# Antibody Fv contacts with a bacterial lactoylglutathione lyase

Target, bacterial lactoylglutathione lyase (possibly a single domain): MNTQVSVSIDVENLEQAVVFYTNALGCKHKVKYTKQWEVITLGELDIHIQEKKVGTTAAGTEVRHYDRHWTPVHLDFGVTDVRQACDIVEKYGGRIESQSFSDGADIAVCADPFGNGFCLIRE

Starting Fv: VH: EVQLQQSGAELVRPGSSVKISCKGSGYTFTNYLMNWVKQRPGQGLEWIGQIVMDDGSTNYNGKFKGKATLTADKSSSTAYMQLSSLTSEDSAVYFCASGTPFNLDALSFWGQGTSVTVSS VL: DIVLTQSPASLTVSLGQRATISCRASESLDSNGDSFLHWYQQKPGQPPKLLIYRASNLESGIPARFSGSGSRTDFTLTINPVEADDVATYYCQQRRDMTPTFGGGTKLEIK

Predicted starting complex, target first:
């Protein structure tokens, strides 16, 4: 089986999202397919950033909104300095919701500017 | 197996319009870019434009703006290209083409081509 | 628009020999470690067929005698050894950005 994986992140504004993920989380531009669709990467992982308007249909009968929301799935970004990464995330419009710093187990629970949750964890 | 099936050959008069279809099967195409390519007899390939199947947004080669109009019907997995104000310069084979879900920049799948002949 | 210039326009080789086709781009096709240059084969009366994607990756089902190389602005398709089935026109195509373009084509013939 040759299964592949990529990630799709819906955002309200493509340019703002690309700036956030590239500057705050170290992602790199790969290719832009449309004015509303750009692929960035982190290592071997392709991340499809797609601009979708509030109220458009997402899945089934669900409609898009960009208020902070919790989902059972989120991305973990491994960083060398969680404190520094939190500062950079906030600088580019993200939000730090909680932090925990202990011997060898630094973690921050965050949101991007579009309500998508993620964690920063120490490598 | 992914297949792109195009409508049949068209024989049309100058000044008229023609609409060509491209029906996809074999994968979910709502997140794909459907491309259209022109090839005049004995000549090279020329990109006309693309359409996002899910939302109908388009991007055109400037040479074909006003000539070609791309639309899509995602419920039938079918893309359409209308060519307007036809002249002999529009006589060509027209292809639809798309990539894979994980590589949209290369054109892995091609329709069989639709011949359009503009004659008086 | 990014202009792609193929050379030669036509090429005649003997069976079993090596054929080399060049594609030059008017600006770099590289982004994030990939080169967004693709190669297609087209036989008369048929649609183009993808051979090589992103400069050097062999498409599934394509014989290993086809290979691609290059980066930035200079790219090469190599056929080694050339077989009778390889008589066709070859096109490069870029999609570094939202507007793909094709090269002018290279016609391969067997003498």
């Amino acid at each position: 089986m040759n299964t592949q994986v990529s990630v799709s992140i819906d955002v309200e504004n493509l340019e703002q999202a690309v700036v956030f993920y590239t500057n705050a989380l170290g992602c790199k531009h790969k290719v832009k397919y449309t004015k509303q669709w750009e692929v960035i990467t982190l290592g071997e992982l392709d991340i499809h950033i797609q601009e979708k308007k509030v109220g458009t249909t997402a899945a089934g009968t669900e409609v898009r909104h960009y208020d902070r929301h919790w989902t059972p799935v989120h991305l973990d970004f491994g960083v060398t300095d969680v404190r520094q990464a939190c500062d950079i995330v906030e600088k580019y419009g993200g939000r730090i919701e909680s932090q925990s710093f202990s011997d060898g187990a630094d973690i921050a629970v965050c949101a991007d500017p579009f309500g998508n949750g993620f964690c920063l964890i120490r490598e | 197996e992914v297949q792109l099936q195009q409508s049949g050959a068209e024989l049309v008069r100058p000044g008229s319009s023609v609409k060509i279809s491209c029906k996809g099967s074999g994968y979910t195409f709502t997140n794909y870019l459907m491309n259209w390519v022109k090839q005049r007899p004995g000549q090279g390939l020329e990109w006309i434009g693309q359409i996002v199947m899910d939302d109908g947004s388009t991007n055109y080669n400037g040479k074909f703006k006003g000539k070609a109009t791309l639309t899509a019907d995602k419920s039938s997995s079918t893309a359409y290209m209308q060519l307007s104000s036809l002249t002999s310069e529009d006589s060509a084979v027209y292809f639809c083409a798309s990539g894979t879900p994980f590589n949209l920049d290369a054109l892995s799948f091609w329709g069989q081509g639709t011949s359009v002949t503009v004659s008086s | 628009d990014i202009v792609l210039t193929q050379s030669p326009a036509s090429l005649t080789v003997s069976l079993g020999q090596r054929a080399t086709i060049s594609c030059r781009a008017s600006e770099s096709l590289d982004s994030n470690g990939d080169s967004f240059l693709h190669w297609y084969q087209q036989k008369p009366g048929q649609p183009p067929k993808l051979l090589i994607y992103r400069a050097s990756n062999l498409e599934s089902g394509i014989p290993a005698r086809f290979s691609g190389s290059g980066s930035r602005t200079d790219f090469t398709l190599t056929i080694n050894p050339v077989e009778a089935d390889d008589v066709a026109t070859y096109y490069c195509q870029q999609r570094r950005d939202m507007t793909p373009t094709f090269g002018g084509g290279t016609k391969l013939e067997i003498k």

The site centres on the target's stretch from K28 to W37, with Q4–S6 and K52 nearby. The light chain (LC) faces K28–K35, and the heavy chain (HC) meets Y33, W37 and those outlying residues. Binder residues always carry HC or LC, and unprefixed residues belong to the target. Numbering is sequential along each chain rather than following an antibody scheme.

All structures and binding effects are model predictions, so experiments could show something different. Each trial is compared with the baseline, the best design up to that point.

## The CDR3 loops and CDR-L1

Trial 1 combines HC F102→G, HC N103→S, LC R95→W and LC D97→E, and modelled binding moves downward. The variant cannot be placed reliably on the target. In the baseline, HC F102 packs against Q4–S6 and LC R95 hydrogen-bonds to the Y33 backbone, while the other two make only glancing contact. Removing the ring and the arginine may be costly, but their effects cannot be separated.

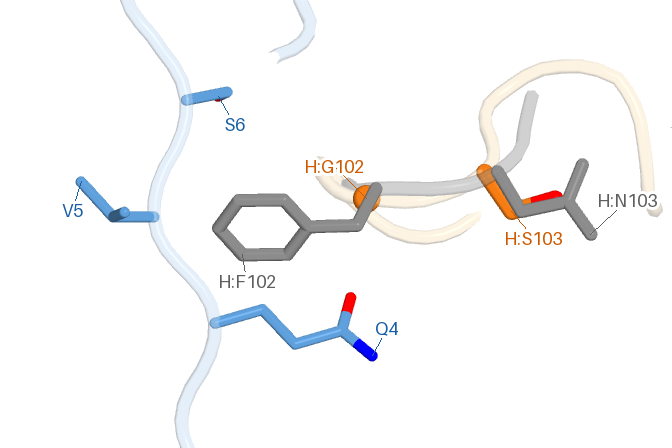
HC F102→G and HC N103→S near target Q4, V5 and S6, with old side chains gray, new ones orange and target residues blue. The close-ups each come from a single predicted structure, whose polar contacts are dashed; the text goes by what most predictions agree on, which may be fewer bonds.

Trial 2 makes LC N32→Q, and predicted affinity is higher. Asparagine packs on K28 and hydrogen-bonds to T41, whereas the longer glutamine gives up that bond and lies against both K28 and K30. The backbone hydrogen bond from HC L104 to Y33 also goes. Broader contact with the lysines plausibly outweighs these losses, and the mutation enters the baseline.

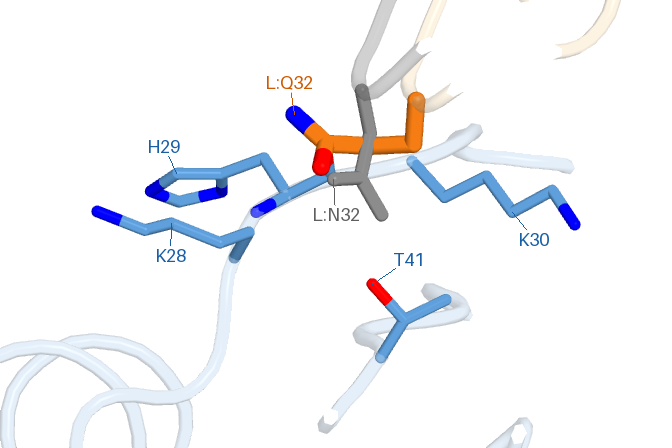
LC N32→Q with target K28, H29, K30 and T41.

## The heavy-chain loops around W37

In trial 3, HC F29→Y, HC N31→D, HC S57→N and LC R96→I together are expected to improve binding. HC position 31 goes from marginal contact to packing on W37, a hydrogen bond with target Q50 and a salt bridge with K52. HC N57 packs and hydrogen-bonds with Q36, which serine only grazed. LC I96 lacks the arginine's bond to the K30 backbone, and neither residue at HC position 29 holds a steady contact. The new polar contacts may explain the gain, though none is tested alone here. All four mutations are carried forward.

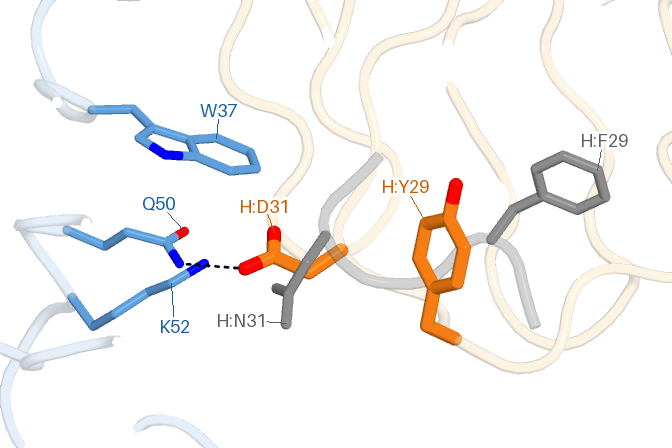
HC N31→D and HC F29→Y with target W37, Q50 and K52.

Under trial 4's HC V52→L, LC D34→S, LC F36→L and LC R95→I, the predicted interface becomes much weaker. No reliable binding geometry emerges. The original residues supply packing on W37, a salt bridge to K30, packing on K30 and V31, and a bond to the Y33 backbone, respectively. Disturbing all these together probably leaves too little to orient the Fv.

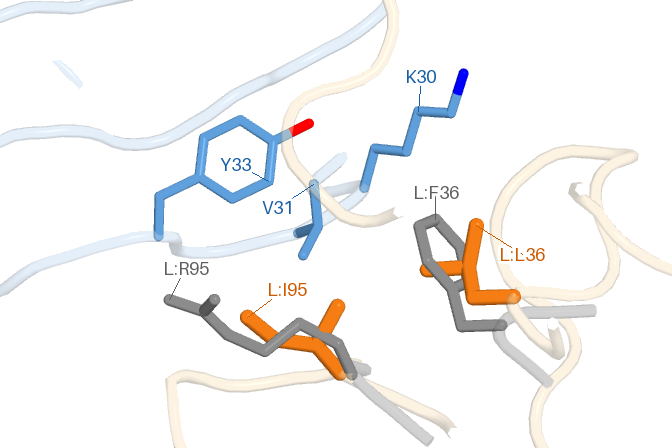
LC F36→L and LC R95→I with target K30, V31 and Y33.

Trial 5, HC V52→Y, is probably neutral for predicted binding and is not kept. Tyrosine retains the packing on W37 and adds hydrogen bonds to target Q50 and K52. However, HC D31 loses its bond to Q50, HC D55 its salt bridge to K52, and HC L33 its packing on W37. The larger residue seems to trade contacts with its neighbours.

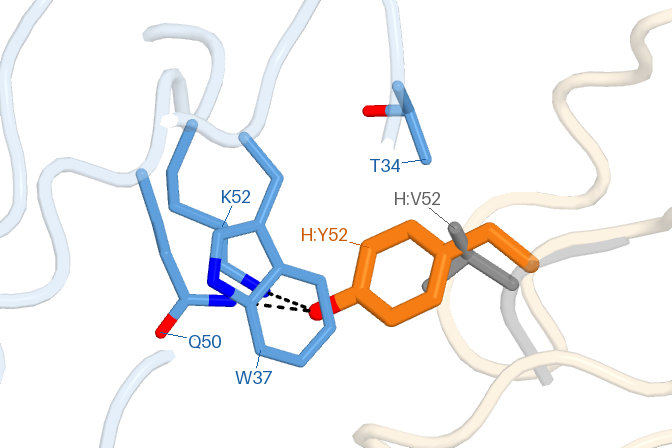
HC V52→Y with target T34, W37, Q50 and K52.

Trial 6 introduces HC Q50→T, HC L104→W, HC D105→W and LC I96→Y, and binding falls in the model. The tryptophans do pack, HC W104 on Y33 and W37 and HC W105 on V31 and Y33, while LC Y96 only brushes V31. Hydrogen bonds from HC Q50 to the Y33 backbone, HC D105 to Y33 and HC N57 to Q36 all disappear. Added aromatic surface apparently fails to replace these polar links.

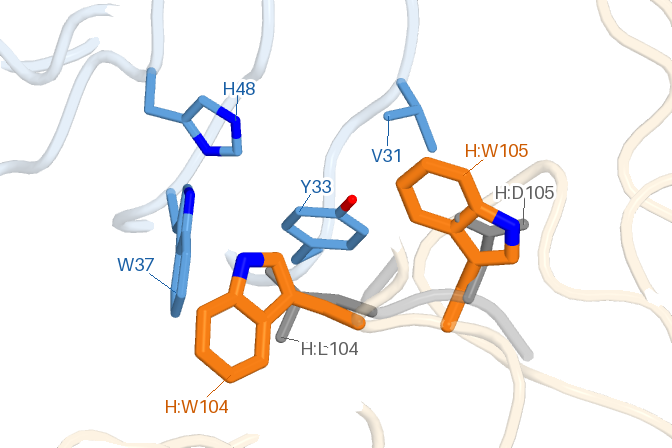
HC L104→W and HC D105→W with target V31, Y33, W37 and H48.

## K52 and the edges of the site

With HC D55→Q in trial 7, predicted affinity is similar, and the baseline stands. The salt bridge to K52 becomes simple packing, and HC D31 loses its bond to target Q50. This charge pair looks dispensable, perhaps because other acidic residues lie near K52.

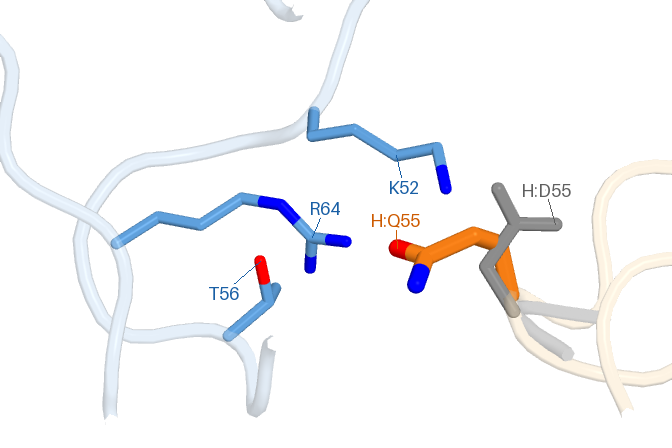
HC D55→Q with target K52, T56 and R64.

Trial 8's HC D55→E, HC N57→T, HC D105→N and LC Q32→V are expected to weaken binding. Glutamate preserves the K52 salt bridge, but HC T57 and HC N105 lose the hydrogen bonds to Q36 and Y33. The shorter LC V32 reaches K30 but not K28, and HC D31 loses its hold on W37, Q50 and K52. The decline may reflect these scattered losses together.

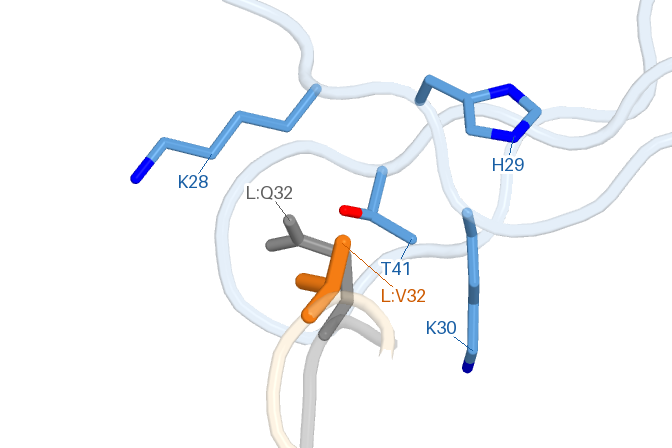
LC Q32→V with target K28, H29, K30 and T41.

Under trial 9's HC F102→L, the modelled interface is about as strong as before, and phenylalanine stays. Its packing on Q4 and V5 gives way to faint contact with Q4 and S6, and the bond from HC D31 to target Q50 lapses. Close aromatic packing at this edge therefore seems optional.

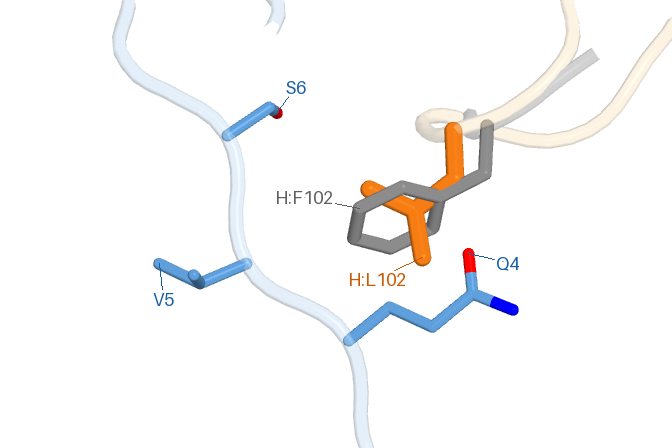
HC F102→L with target Q4, V5 and S6.

## The K30–W37 stretch

Trial 10, LC F36→D, likely gives a far worse binder, according to the model. Phenylalanine covers K30 and V31, whereas aspartate makes no lasting contact despite the nearby positive charge. LC D34 stops packing on K30, LC R95 loses the Y33 backbone, and HC D31 comes off W37. The lysine's hydrocarbon stem and the valine appear to need a nonpolar partner, which may also steady surrounding contacts.

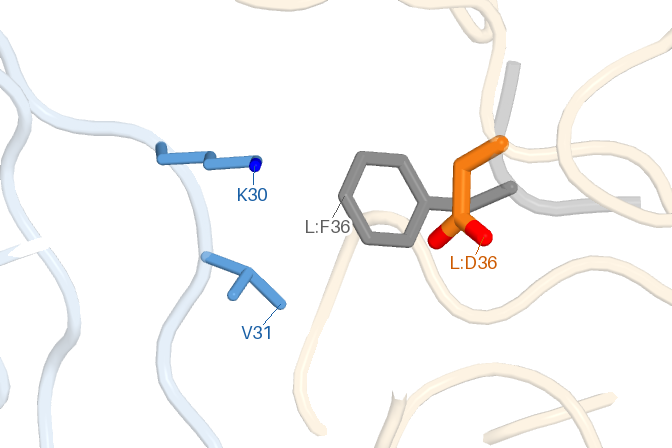
LC F36→D with target K30 and V31.

In trial 11, HC L33→Y sends modelled binding sharply downward. Both residues pack on target Y33 and W37, so the contacts do not explain the drop. One possibility is that the larger, rigid ring fits poorly in a space that suits leucine.

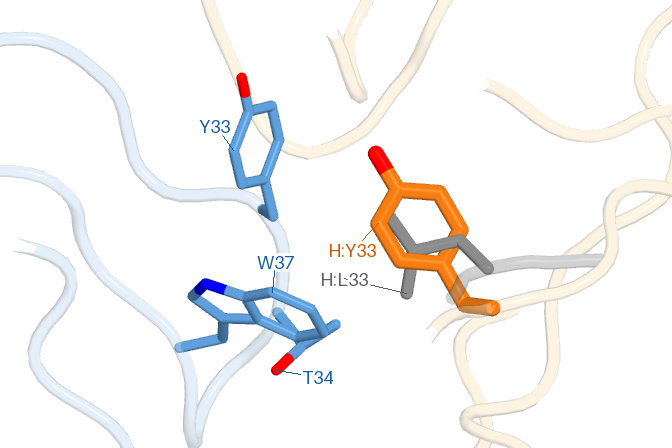
HC L33→Y with target Y33, T34 and W37.

Trial 12 makes the reversion HC D31→N, and predicted affinity is about the same, so aspartate remains. Asparagine still packs on W37 and bonds to target Q50, and a hydrogen bond replaces the salt bridge to K52. The negative charge is thus unlikely to account for the gain in trial 3.

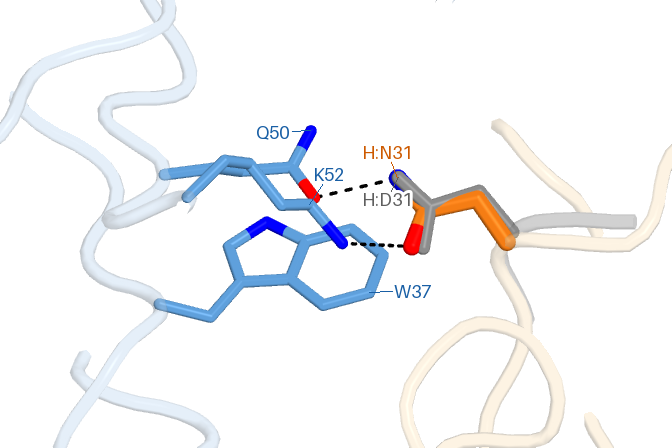
HC D31→N with target W37, Q50 and K52.

In trial 13, HC D31→F, HC N57→H, HC F102→L and LC F36→K are expected to weaken binding greatly. HC F31 makes no steady contact, HC H57 keeps the Q36 interactions, and HC L102 packs on Q4 alone. LC K36 loses V31 and packs against K30, bringing two positive charges together. Given trial 10, this lysine is a plausible cause, although the losses at HC position 31 may contribute.

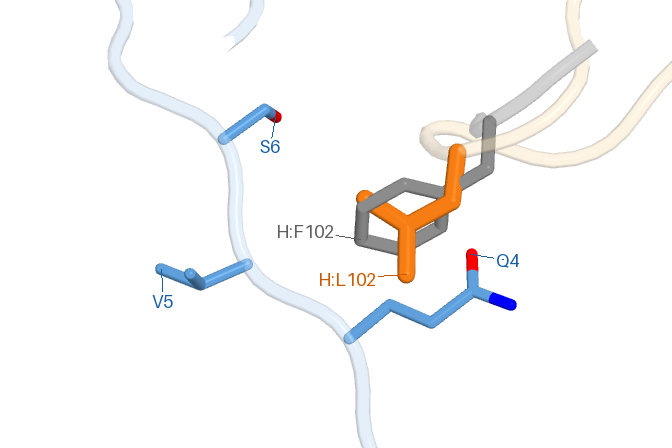
HC F102→L with target Q4, V5 and S6.

## CDR-H2, CDR-H3 and their neighbours

Under trial 14's HC D55→K, HC N57→Y, LC D34→V and LC R95→P, the computed interface becomes far weaker. The model finds no dependable placement. The set removes acidic partners of K52 and K30, the asparagine bonded to Q36, and the arginine bonded to the Y33 backbone. Every variant replacing LC R95 lacks a reliable placement, which suggests an anchoring role, but each carries other mutations too.

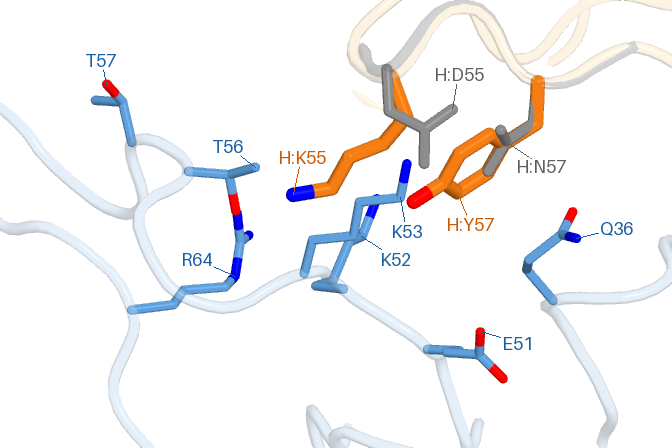
HC N57→Y and HC D55→K, laid onto the baseline's pose, near target Q36, E51, K52 and K53.

Trial 15, HC L104→P, probably yields a better binder in the model. Proline packs on Y33 and W37 as leucine did, while HC D105 gains packing on Y33 and LC R54 gains a hydrogen bond to it. HC L33 loses contact with target Y33, and HC D31 with W37 and Q50. Proline's ring sits well against aromatics and restricts the backbone, which may settle the loop around Y33. The mutation joins the baseline.

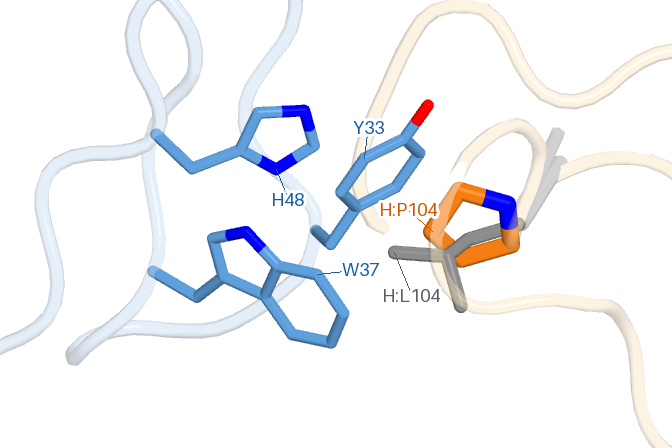
HC L104→P with target Y33, W37 and H48.

Trial 16 combines HC Q50→W, HC N57→Q, HC P104→F and LC Q32→L, and modelled binding drops steeply. The last three keep their positions' contacts with Q36, Y33 and W37, and K28 and K30, respectively. HC W50 swaps the Y33 backbone bond for packing on T34, and HC L33 comes off W37. LC R95 gains packing on Y33 and a bond to the K32 backbone. As in trial 6, the loss of HC Q50 and extra bulk beside the target's aromatics are possible causes, though neither is isolated.

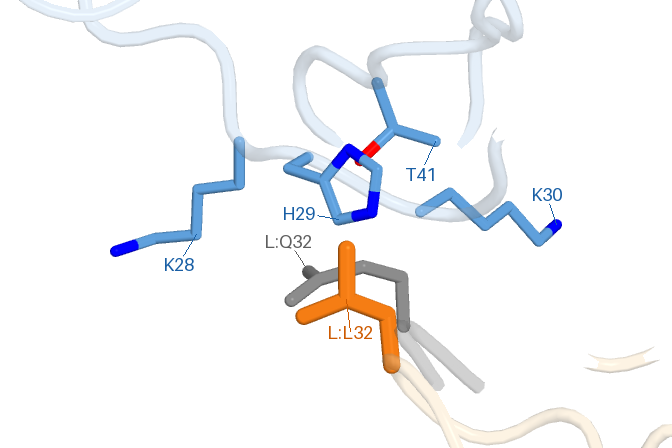
LC Q32→L with target K28, H29, K30 and T41.

With HC N57→H in trial 17, predicted affinity is similar, and asparagine is retained. The hydrogen bond to Q36 gives way to packing on the same residue, so either kind of contact seems adequate.

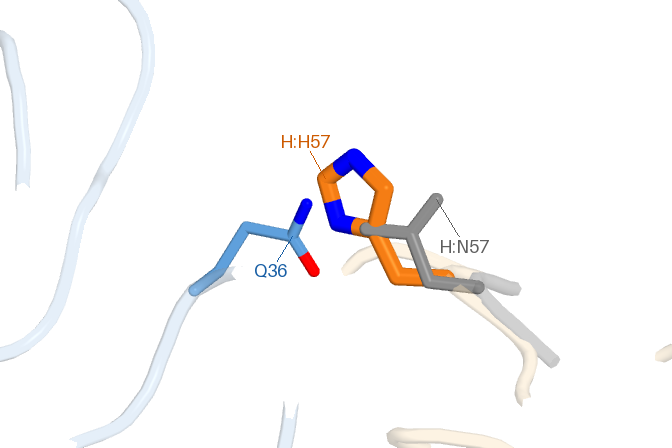
HC N57→H with target Q36.

## The resulting interface

The best design is the one from trial 15, which is predicted to bind far better than the start and has a confidently modelled interface. It carries HC F29→Y, HC N31→D, HC S57→N, HC L104→P, LC N32→Q and LC R96→I.

Final Fv: VH: EVQLQQSGAELVRPGSSVKISCKGSGYTYTDYLMNWVKQRPGQGLEWIGQIVMDDGNTNYNGKFKGKATLTADKSSSTAYMQLSSLTSEDSAVYFCASGTPFNPDALSFWGQGTSVTVSS VL: DIVLTQSPASLTVSLGQRATISCRASESLDSQGDSFLHWYQQKPGQPPKLLIYRASNLESGIPARFSGSGSRTDFTLTINPVEADDVATYYCQQRIDMTPTFGGGTKLEIK

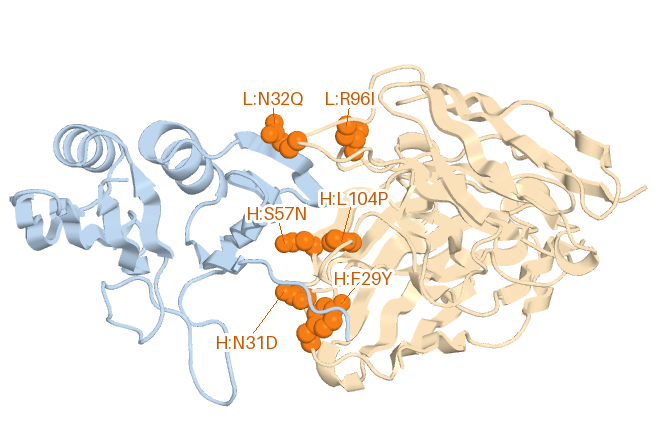
The whole final complex, with the target pale blue, the binder pale orange and side chains that differ from the start as orange spheres.

The predictions favor compact nonpolar residues against target Y33 and W37, with leucine at HC 33 and proline at HC 104. They also favor phenylalanine at LC 36 over K30 and V31, and glutamine at LC 32 along K28 and K30. HC Q50 and LC R95, which bond to the Y33 backbone, appear worth keeping, as do HC D105 at Y33 and LC D34 at K30, although that evidence comes only from combined mutations.

The edges are more tolerant. Neutral amides can stand in for aspartate at HC 31 or HC 55, HC 57 accepts asparagine or histidine, and HC 102 accepts leucine. The changes to avoid are a charge at LC 36, tyrosine at HC 33 and, less certainly, large aromatics that displace the hydrogen bonds around target Y33.